The target was an FGGY family carbohydrate kinase from Burkholderiaceae, possibly a single domain of it.

Target sequence: MFLGIDLGTTELKALLLADNGHVVGTARYPLEISRPRHRWSEQDPEDWWRATRIALATLRKNYPDAFARI

Starting antibody Fv, numbered sequentially along each chain: VH: QVQLQQSGAEVKKPGESLKISCKGSGYSFTDSSIGWVRQMPGKGLEWMGIIDPDDSETRYSPSFQGQVTISADKSISTAYMQWSSLKASDTAMYYCARHGDKFDPETRDIYIDNDFIWGQGTMVTVSS VL: DIQMTQSPSTLSASVGDRVTITCRASQSVDLFLAWYQQKPGKAPKLLIYQAYILESGVPSRFSGSESGTEFTLTISSLQPDDFATYYCQQHYSTPWTFGQGTKLEIK

In silico complex, binder last:
């Protein structure tokens, strides 16, 4: 079981990937700079870490067995 | 703009039935769950239950299970709370609130949505 | 069910003070904790979601933090507009319980 993190321009995506390459589940955190509740990437790099923590917590909540086997 | 508009204040007598509404606009109504919160006069917030309007899956707080009915009509973007027989102790402010992530069962994607929106509240007064 | 215990129940402070309100969960809620401000006759207003993310339009003097099952709301320099009751709510598992509230009174 593998964890992938994809930091895009409009969202952070965390995904759980099975050994055979199938996606078990994905959590998407929106990052849109023009509309986000806080400034992203320009002023506070901790915002990336916060988004990552939340995406991981979301996967852990919804796929607890798969998440435990990472 | 995301909004929840609740029905107007109600003055009722014990034993009467009541159905109050919460209409969502500015978003796809089935993308988020609708929760209900009670606040008795001078008291704190109490979570009552939640409905997923897409499939009408409903969960209640144990304190409210069997006391009220939560429902939704997704064709008109509206959630409801309903009493079959009101009691004086039902006198309270009732809020609906939009919560939660969207789960797409076809792609198994979870779209994290942190936009917690509250309705303006519906005051229900039950007195003889 | 997850119990949320807020402390203190009432807090008196002066304008300019640093204020801390604590909420403890009876079991893990991960990061799924929100803070609300409520003024008399008004719906609750979201301040912080997912433990430490500030809602848009909320002044930067508000912040949230967590350590295990303990969550804190901090107001770094209290303003007159901050007189209100504050609630935490976990949204980890149903029922999504609230803390009992903290009434913040301006001295």
């Amino acid at each position: 079981m593998f964890l992938g993190i994809d930091l895009g321009t409009t969202e952070l995506k965390a995904l759980l990937l099975a050994d055979n390459g199938h996606v078990v589940g994905t959590a998407r955190y929106p990052l849109e700079i023009s509309r986000p509740r806080h400034r992203w990437s320009e002023q506070d790099p901790e915002d990336w870490w916060r988004a990552t923590r939340i995406a991981l917590a979301t996967l852990r909540k919804n796929y607890p067995d798969a998440f435990a086997r990472i | 703009q995301v909004q929840l508009q609740q029905s107007g204040a109600e003055v009722k007598k014990p034993g009467e039935s009541l159905k109050i509404s919460c209409k969502g606009s500015g978003y796809s109504f089935t993308d988020s769950s609708i929760g209900w919160v009670r606040q008795m006069p001078g008291k704190g917030l109490e979570w009552m239950g939640i409905i997923d309007p897409d499939d009408s899956e409903t969960r209640y707080s144990p304190s409210f299970q069997g006391q009220v009915t939560i429902s939704a009509d997704k064709s008109i973007s509206t959630a409801y709370m309903q009493w079959s027989s009101l009691k004086a102790s039902d006198t309270a402010m009732y809020y609906c609130a939009r919560h939660g992530d969207k789960f797409d069962p076809e792609t198994r994607d979870i779209y994290i949505d942190n936009d917690f929106i509250w309705g303006q509240g519906t005051m229900v007064t039950v007195s003889s | 069910d997850i119990q949320m215990t807020q402390s203190p129940s009432t807090l008196s402070a002066s304008v300019g003070d640093r204020v801390t309100i604590t909420c403890r969960a009876s079991q893990s809620v991960d990061l799924f904790l929100a803070w609300y401000q409520q003024k008399p006759g008004k719906a609750p207003k979201l301040l912080i979601y997912q433990a430490y993310i500030l809602e848009s339009g909320v002044p930067s003097r508000f912040s949230g933090s967590e350590s295990g099952t303990e969550f804190t709301l901090t107001i770094s320099s209290l303003q007159p507009d901050d007189f209100a009751t504050y609630y935490c709510q976990q949204h980890y598992s149903t029922p999504w319980t609230f803390g009992q509230g903290t009434k913040l009174e301006i001295k």

All structures and binding outcomes here were predicted by computation, and none came from an assay.

## Round 1: R108L

Heavy-chain R108L, in CDR-H3, appeared inconsequential for predicted binding. Arg108 had hydrogen-bonded to the backbone of the target's Val24 and paired backbone to backbone with its Thr26. Leucine lost the Val24 bond but kept the pairing, which suggested that the main chain mattered more here than the charge. The starting design stayed.

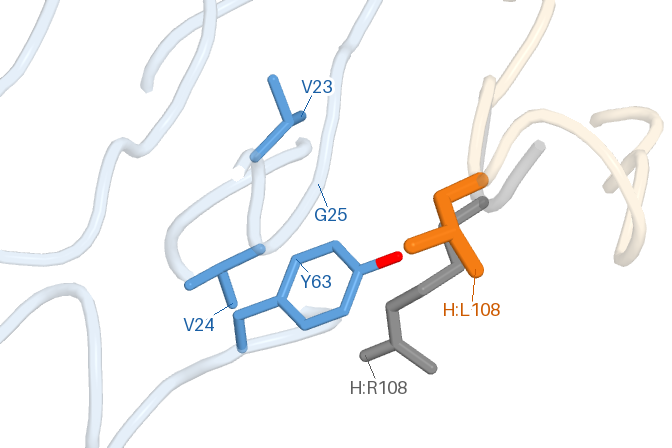
Heavy-chain R108L near the target's Val24, Gly25 and Tyr63, with the old side chain gray, the new one orange and target residues blue. Each close-up shows one of several predicted models, with close polar atoms joined by dashes; the text follows the consensus of the predictions, so the two can differ.

## Round 2: D109R and L31M

After heavy-chain D109R and light-chain L31M, the binder was predicted to bind far more loosely, and both were discarded. Asp109 had formed a salt bridge with the target's Arg28, while Leu31 in CDR-L1 had rested against Arg53 and Ile54 on the target's helix. The variant could not be placed reliably. Arginine facing arginine might repel, but this round could not separate the two mutations.

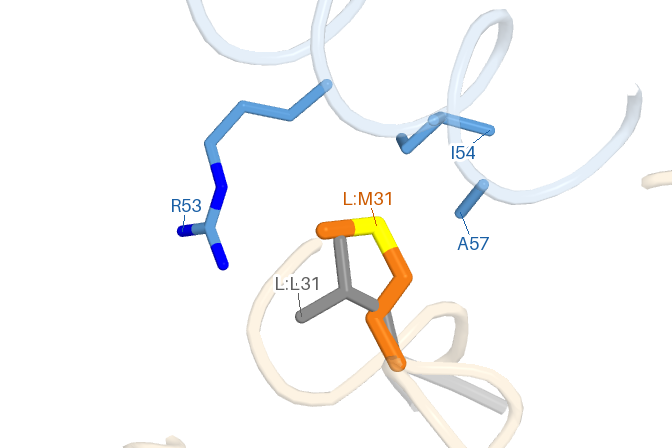
Light-chain L31M beside the target's Arg53, Ile54 and Ala57.

## Round 3: I110M and Y49L

Grafting heavy-chain I110M and light-chain Y49L onto the best design so far loosened its predicted grip, so neither was kept. Met110 preserved the backbone hydrogen bonds to the target's Thr26 and Arg28 but lost isoleucine's packing against Thr58 and Asn62. Framework Tyr49 had only grazed the target's Tyr29, and leucine made no lasting contact. Heavy-chain Asn114 gained a hydrogen bond and packing with Tyr29, apparently too little to compensate.

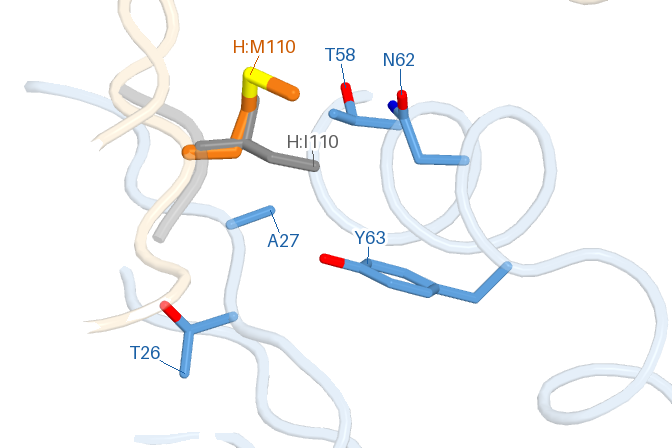
Heavy-chain I110M among the target's Thr26, Thr58, Asn62 and Tyr63.

## Round 4: I53F

Light-chain I53F, compared with the best design so far, produced equivalent predicted binding and was not adopted. In CDR-L2, Ile53 had touched the target's Arg50 and Ile54. The larger ring kept Arg50 and traded Ile54 for His38, Trp40 and Asp47. Light-chain Gln50 gained contact with the target's Tyr29, while light-chain Tyr52 and Tyr92 lost packing, so gains and losses may have cancelled.

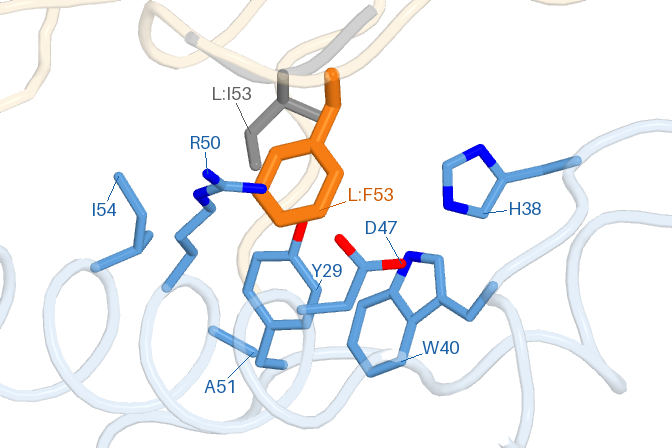
Light-chain I53F with the target's His38, Trp40, Asp47, Arg50 and Ile54.

## Round 5: R108S and S56V

For predicted binding, heavy-chain R108S with light-chain S56V was neutral, and neither was retained. Ser108 gave up the bond to the target's Val24, held the Thr26 pairing and added a backbone hydrogen bond to Tyr63. Val56 in CDR-L2 merely brushed the target's Ser34, where serine had made no stable contact. Again, Arg108 seemed replaceable.

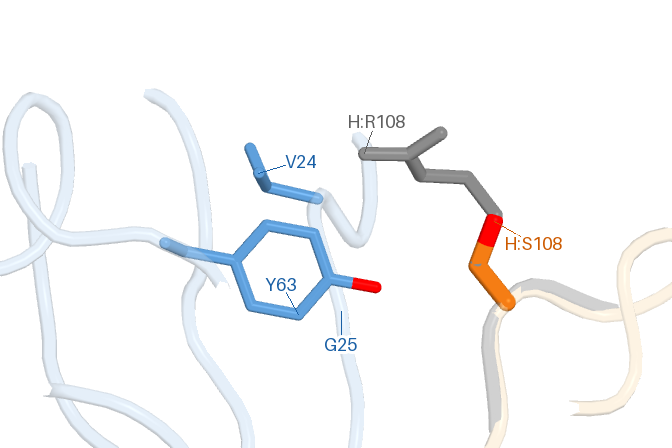
Heavy-chain R108S near the target's Val24, Gly25 and Tyr63.

## Round 6: R108F and F32H

Against the best design so far, heavy-chain R108F with light-chain F32H was predicted to make a much poorer binder, and the pair was dropped. Phe108 made the same backbone bonds as serine had. His32 in CDR-L1 kept phenylalanine's contacts with the target's Ala57 and Lys61 and added a hydrogen bond to the Ala57 backbone, while light-chain Ile53 lost the target's Arg50. These small shifts did not explain so large a fall. Either a bulky ring at 108 or a more polar one at 32 could have contributed.

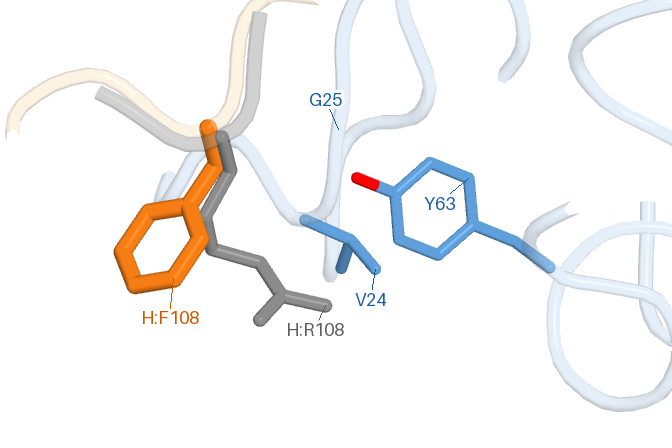
Heavy-chain R108F near the target's Val24, Gly25 and Tyr63.

## Round 7: D31N

Heavy-chain D31N appeared to make no difference to predicted binding and was not carried forward. Neither residue at this CDR-H1 position had a steady hold on the target, so removing the charge probably had little to disturb.

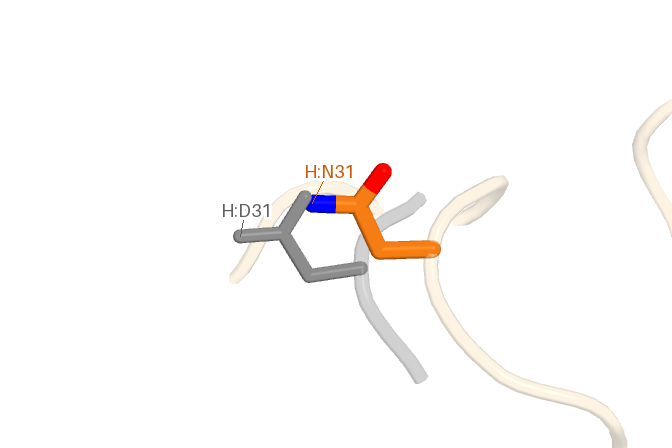
Heavy-chain D31N, with no target residue near enough to draw.

## Round 8: D109S and D30S

After heavy-chain D109S and light-chain D30S, the binder was expected to bind as before, and the starting design stayed. Ser109 replaced the salt bridge to the target's Arg28 with a hydrogen bond. Ser30 in CDR-L1 lost the salt bridge to the target's Arg60 and most of the contact with Ala57. Salt bridges at a protein surface compete with water and often contribute little, which may be why these could go.

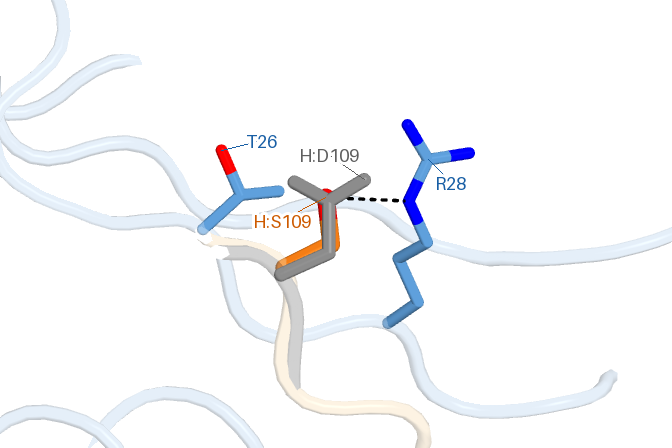
Heavy-chain D109S beside the target's Thr26 and Arg28.

## Round 9: I110Q

Adding heavy-chain I110Q to the best design so far weakened its modelled grip, and it was rejected. Gln110 kept the backbone pairing and the contact with the target's Thr58, but hydrogen-bonded to Asn62 instead of packing against it. Heavy-chain Arg108, Asp109 and Asn114 even gained contacts. Together with the methionine variant, this suggested that the site preferred a compact, branched hydrophobic side chain to a longer, flexible one.

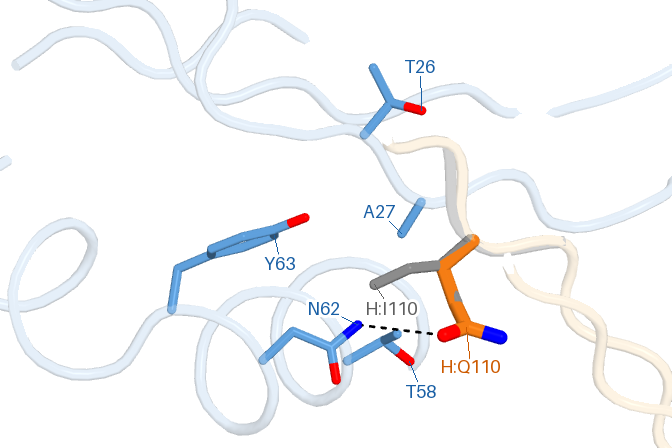
Heavy-chain I110Q among the target's Thr26, Thr58, Asn62 and Tyr63.

## Round 10: I112W and Y49F

Heavy-chain I112W with light-chain Y49F produced far looser predicted binding than the best design so far, and both were discarded. Ile112 had paired with the backbone of the target's Arg28 and nestled among Arg28, Tyr29, Ile54 and Thr58, between strand and helix. No dependable complex emerged for the variant. Tryptophan plausibly overfilled that space, whereas the marginal Tyr49 lost only a hydroxyl, though neither mutation was tested alone.

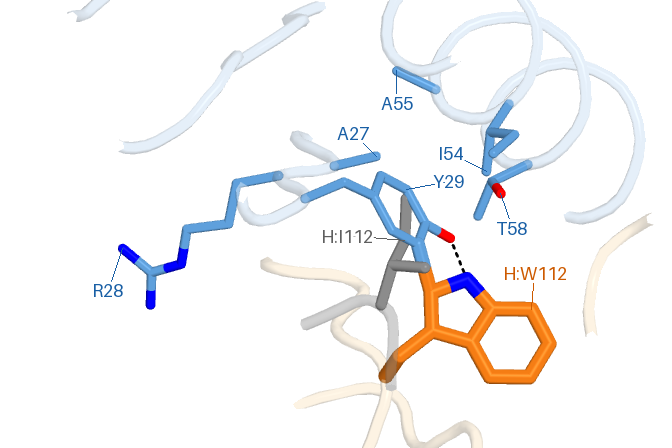
Heavy-chain I112W among the target's Arg28, Tyr29, Ile54 and Thr58.

## Round 11: F103Y and H91W

For predicted binding, heavy-chain F103Y with light-chain H91W was beneficial, and this became the best design so far. Tyr103 in CDR-H3 only skimmed the target's Tyr63, as phenylalanine had. Trp91 in CDR-L3 lost histidine's backbone hydrogen bond to the target's Lys61 and retained just a faint touch. Light-chain Tyr52 gained the target's Ile54, while light-chain Ile53 lost Arg50. The contacts offered no clear explanation. The larger rings may have steadied the binder's own loops, but neither could be credited separately.

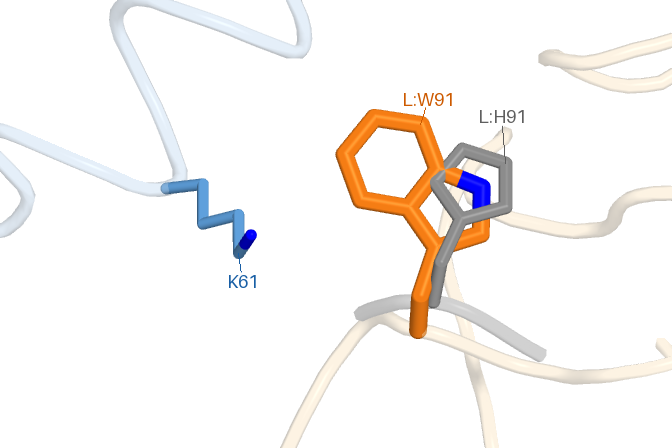
Light-chain H91W beside the target's Lys61.

## Round 12: R108W and I53F

Against the best design so far, heavy-chain R108W with light-chain I53F was predicted to leave a much poorer binder, so neither was kept. Trp108 retained the pairing with the target's Thr26 and bonded through its backbone to Tyr63, but lost Val24. Phe53 moved from the target's Ile54 to Asp47 and Arg50. Light-chain Gln50 gained the target's Tyr29, while light-chain Leu31 and Tyr52 lost helix contacts. I53F had been neutral on the starting design, and both variants with an aromatic at 108 had fared badly, so suspicion fell on that ring, without proof.

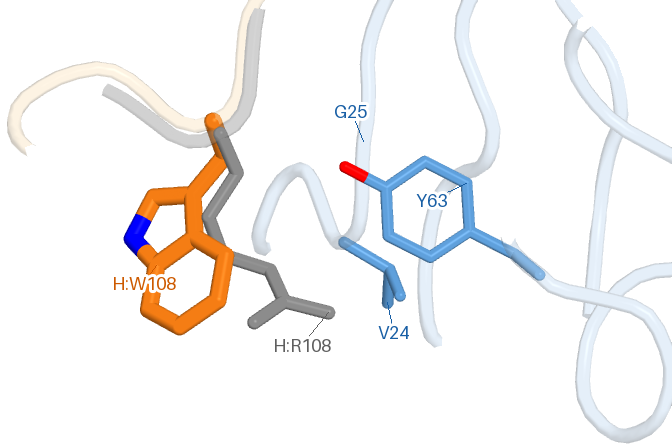
Heavy-chain R108W near the target's Val24, Gly25 and Tyr63.

## Round 13: L31M

Light-chain L31M appeared severely detrimental to predicted binding and was dropped. Leu31 had lain against the target's Arg53, Ile54 and Ala57, and with methionine the binder found no trustworthy placement. Both residues are hydrophobic, so leucine's branched shape probably mattered. This mutation might also have sufficed for the loss in round 2, leaving the effect of D109R unknown.

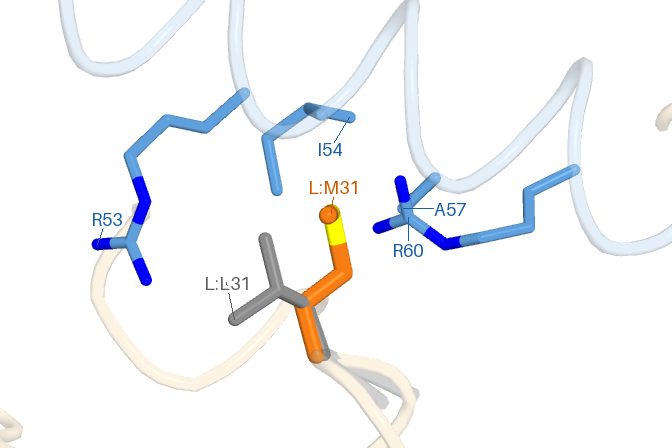
Light-chain L31M, laid onto the earlier design's pose, beside the target's Arg53, Ile54, Ala57 and Arg60.

## Round 14: D30E

After light-chain D30E, the binder was predicted to bind more loosely, so aspartate stayed. Glu30 kept the contact with the target's Ala57 and the salt bridge to Arg60, now also packing against that arginine. Light-chain Phe32 gained the target's Thr58, but light-chain Tyr52 lost its hydrogen bond to the Arg50 backbone and its packing with Arg53 and Ile54. Since the shorter serine had been tolerated, the extra length may have nudged the light chain out of position.

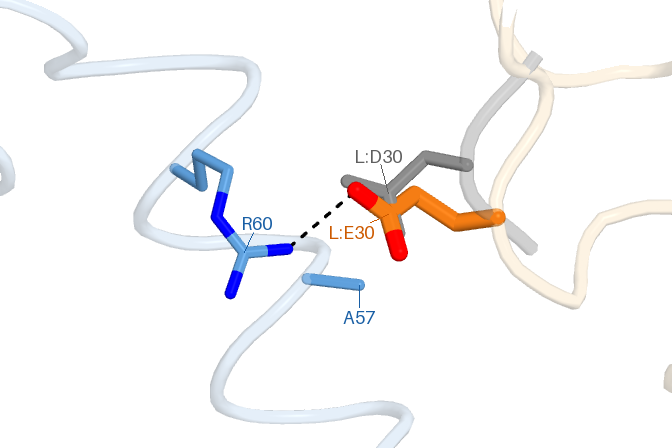
Light-chain D30E beside the target's Ala57 and Arg60.

## Round 15: Y92W

Grafting light-chain Y92W onto the best design so far improved its predicted grip, and the mutation was carried forward. Tyr92 in CDR-L3 had by now scarcely reached the target's Lys61, whereas tryptophan lay against both Arg60 and Lys61. A broad indole ring suits the long carbon stems and positive tips of such residues. That gain presumably outweighed the loss of light-chain Tyr52's packing against the target's Arg53.

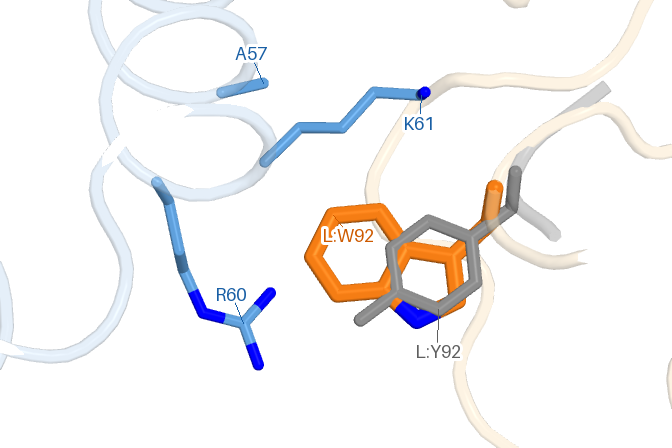
Light-chain Y92W with the target's Ala57, Arg60 and Lys61.

## Round 16: S32F and D109N

Heavy-chain S32F and D109N, compared with the best design so far, gave equivalent predicted binding and were not adopted. Position 32 in CDR-H1 made no stable target contact with either side chain. Asn109 exchanged the salt bridge to the target's Arg28 for a hydrogen bond and touched both Thr26 and Arg28. As with serine, an uncharged polar partner seemed sufficient.

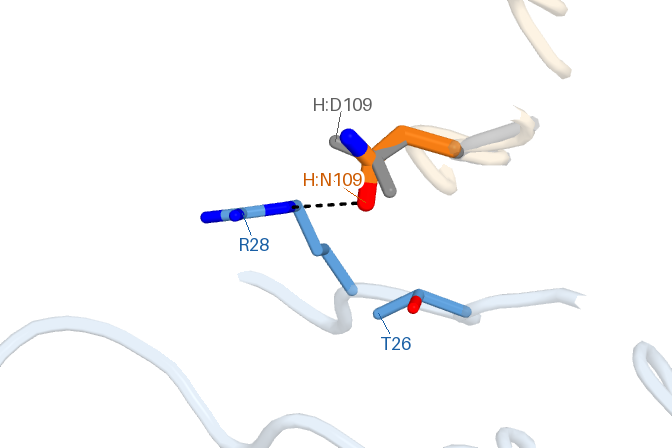
Heavy-chain D109N beside the target's Thr26 and Arg28.

## Round 17: D109N and Y52F

For predicted binding, heavy-chain D109N with light-chain Y52F was neutral, and neither was kept. Asn109 repeated its contacts from the previous round. Phe52 in CDR-L2 lost tyrosine's hydrogen bond to the backbone of the target's Arg50, but stayed against Arg50 and Ile54 and picked up Arg53. The ring therefore seemed to matter more than its hydroxyl.

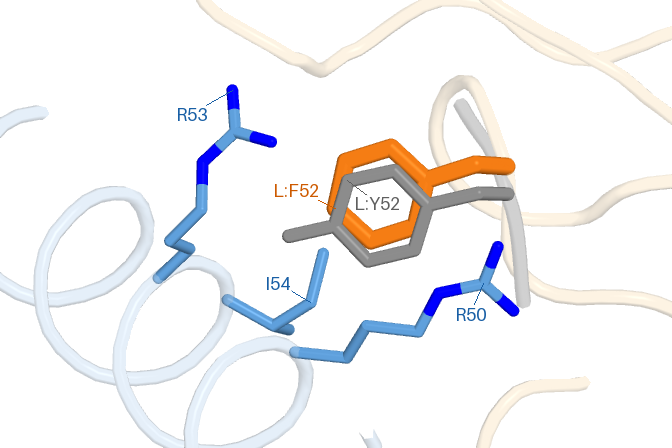
Light-chain Y52F against the target's Arg50, Arg53 and Ile54.

## What the predictions favored

The best design overall came from round 15. It carried heavy-chain F103Y and light-chain H91W and Y92W, had a confidently modelled interface, and was predicted to bind better than the start.

Final sequence: VH: QVQLQQSGAEVKKPGESLKISCKGSGYSFTDSSIGWVRQMPGKGLEWMGIIDPDDSETRYSPSFQGQVTISADKSISTAYMQWSSLKASDTAMYYCARHGDKYDPETRDIYIDNDFIWGQGTMVTVSS VL: DIQMTQSPSTLSASVGDRVTITCRASQSVDLFLAWYQQKPGKAPKLLIYQAYILESGVPSRFSGSESGTEFTLTISSLQPDDFATYYCQQWWSTPWTFGQGTKLEIK

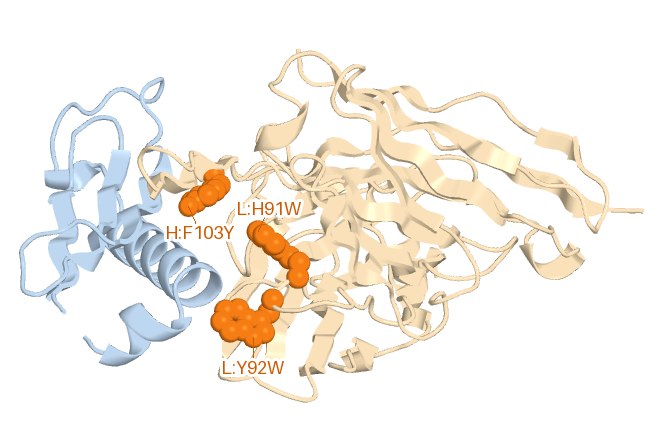
The final complex, with the target pale blue, the binder pale orange and side chains that differ from the start as orange spheres.

The predictions favored a CDR-H3 that paired its backbone with the target's strand at Thr26 and Arg28, with isoleucines at heavy-chain 110 and 112 reaching toward Thr58 on the helix. Heavy-chain 108 accepted arginine, leucine or serine, and 109 accepted aspartate or a small, uncharged polar residue.

Along the target's helix, the predictions favored light-chain Leu31 against Arg53, Ile54 and Ala57, Phe32 against Ala57 and Lys61, an aromatic ring at 52, and Trp92 over Arg60 and Lys61. Light-chain Trp91 and heavy-chain Tyr103 were predicted to help as a pair, for unclear reasons. The salt bridges from heavy-chain 109 and light-chain 30 seemed dispensable, and new hydrogen bonds did not reliably help.

The clearest things to avoid were methionine at light-chain 31, glutamate at light-chain 30 and glutamine at heavy-chain 110, each predicted to weaken binding on its own. Aromatics at heavy-chain 108, methionine at 110, tryptophan at 112 and histidine at light-chain 32 were also suspect, though each was seen only alongside another mutation.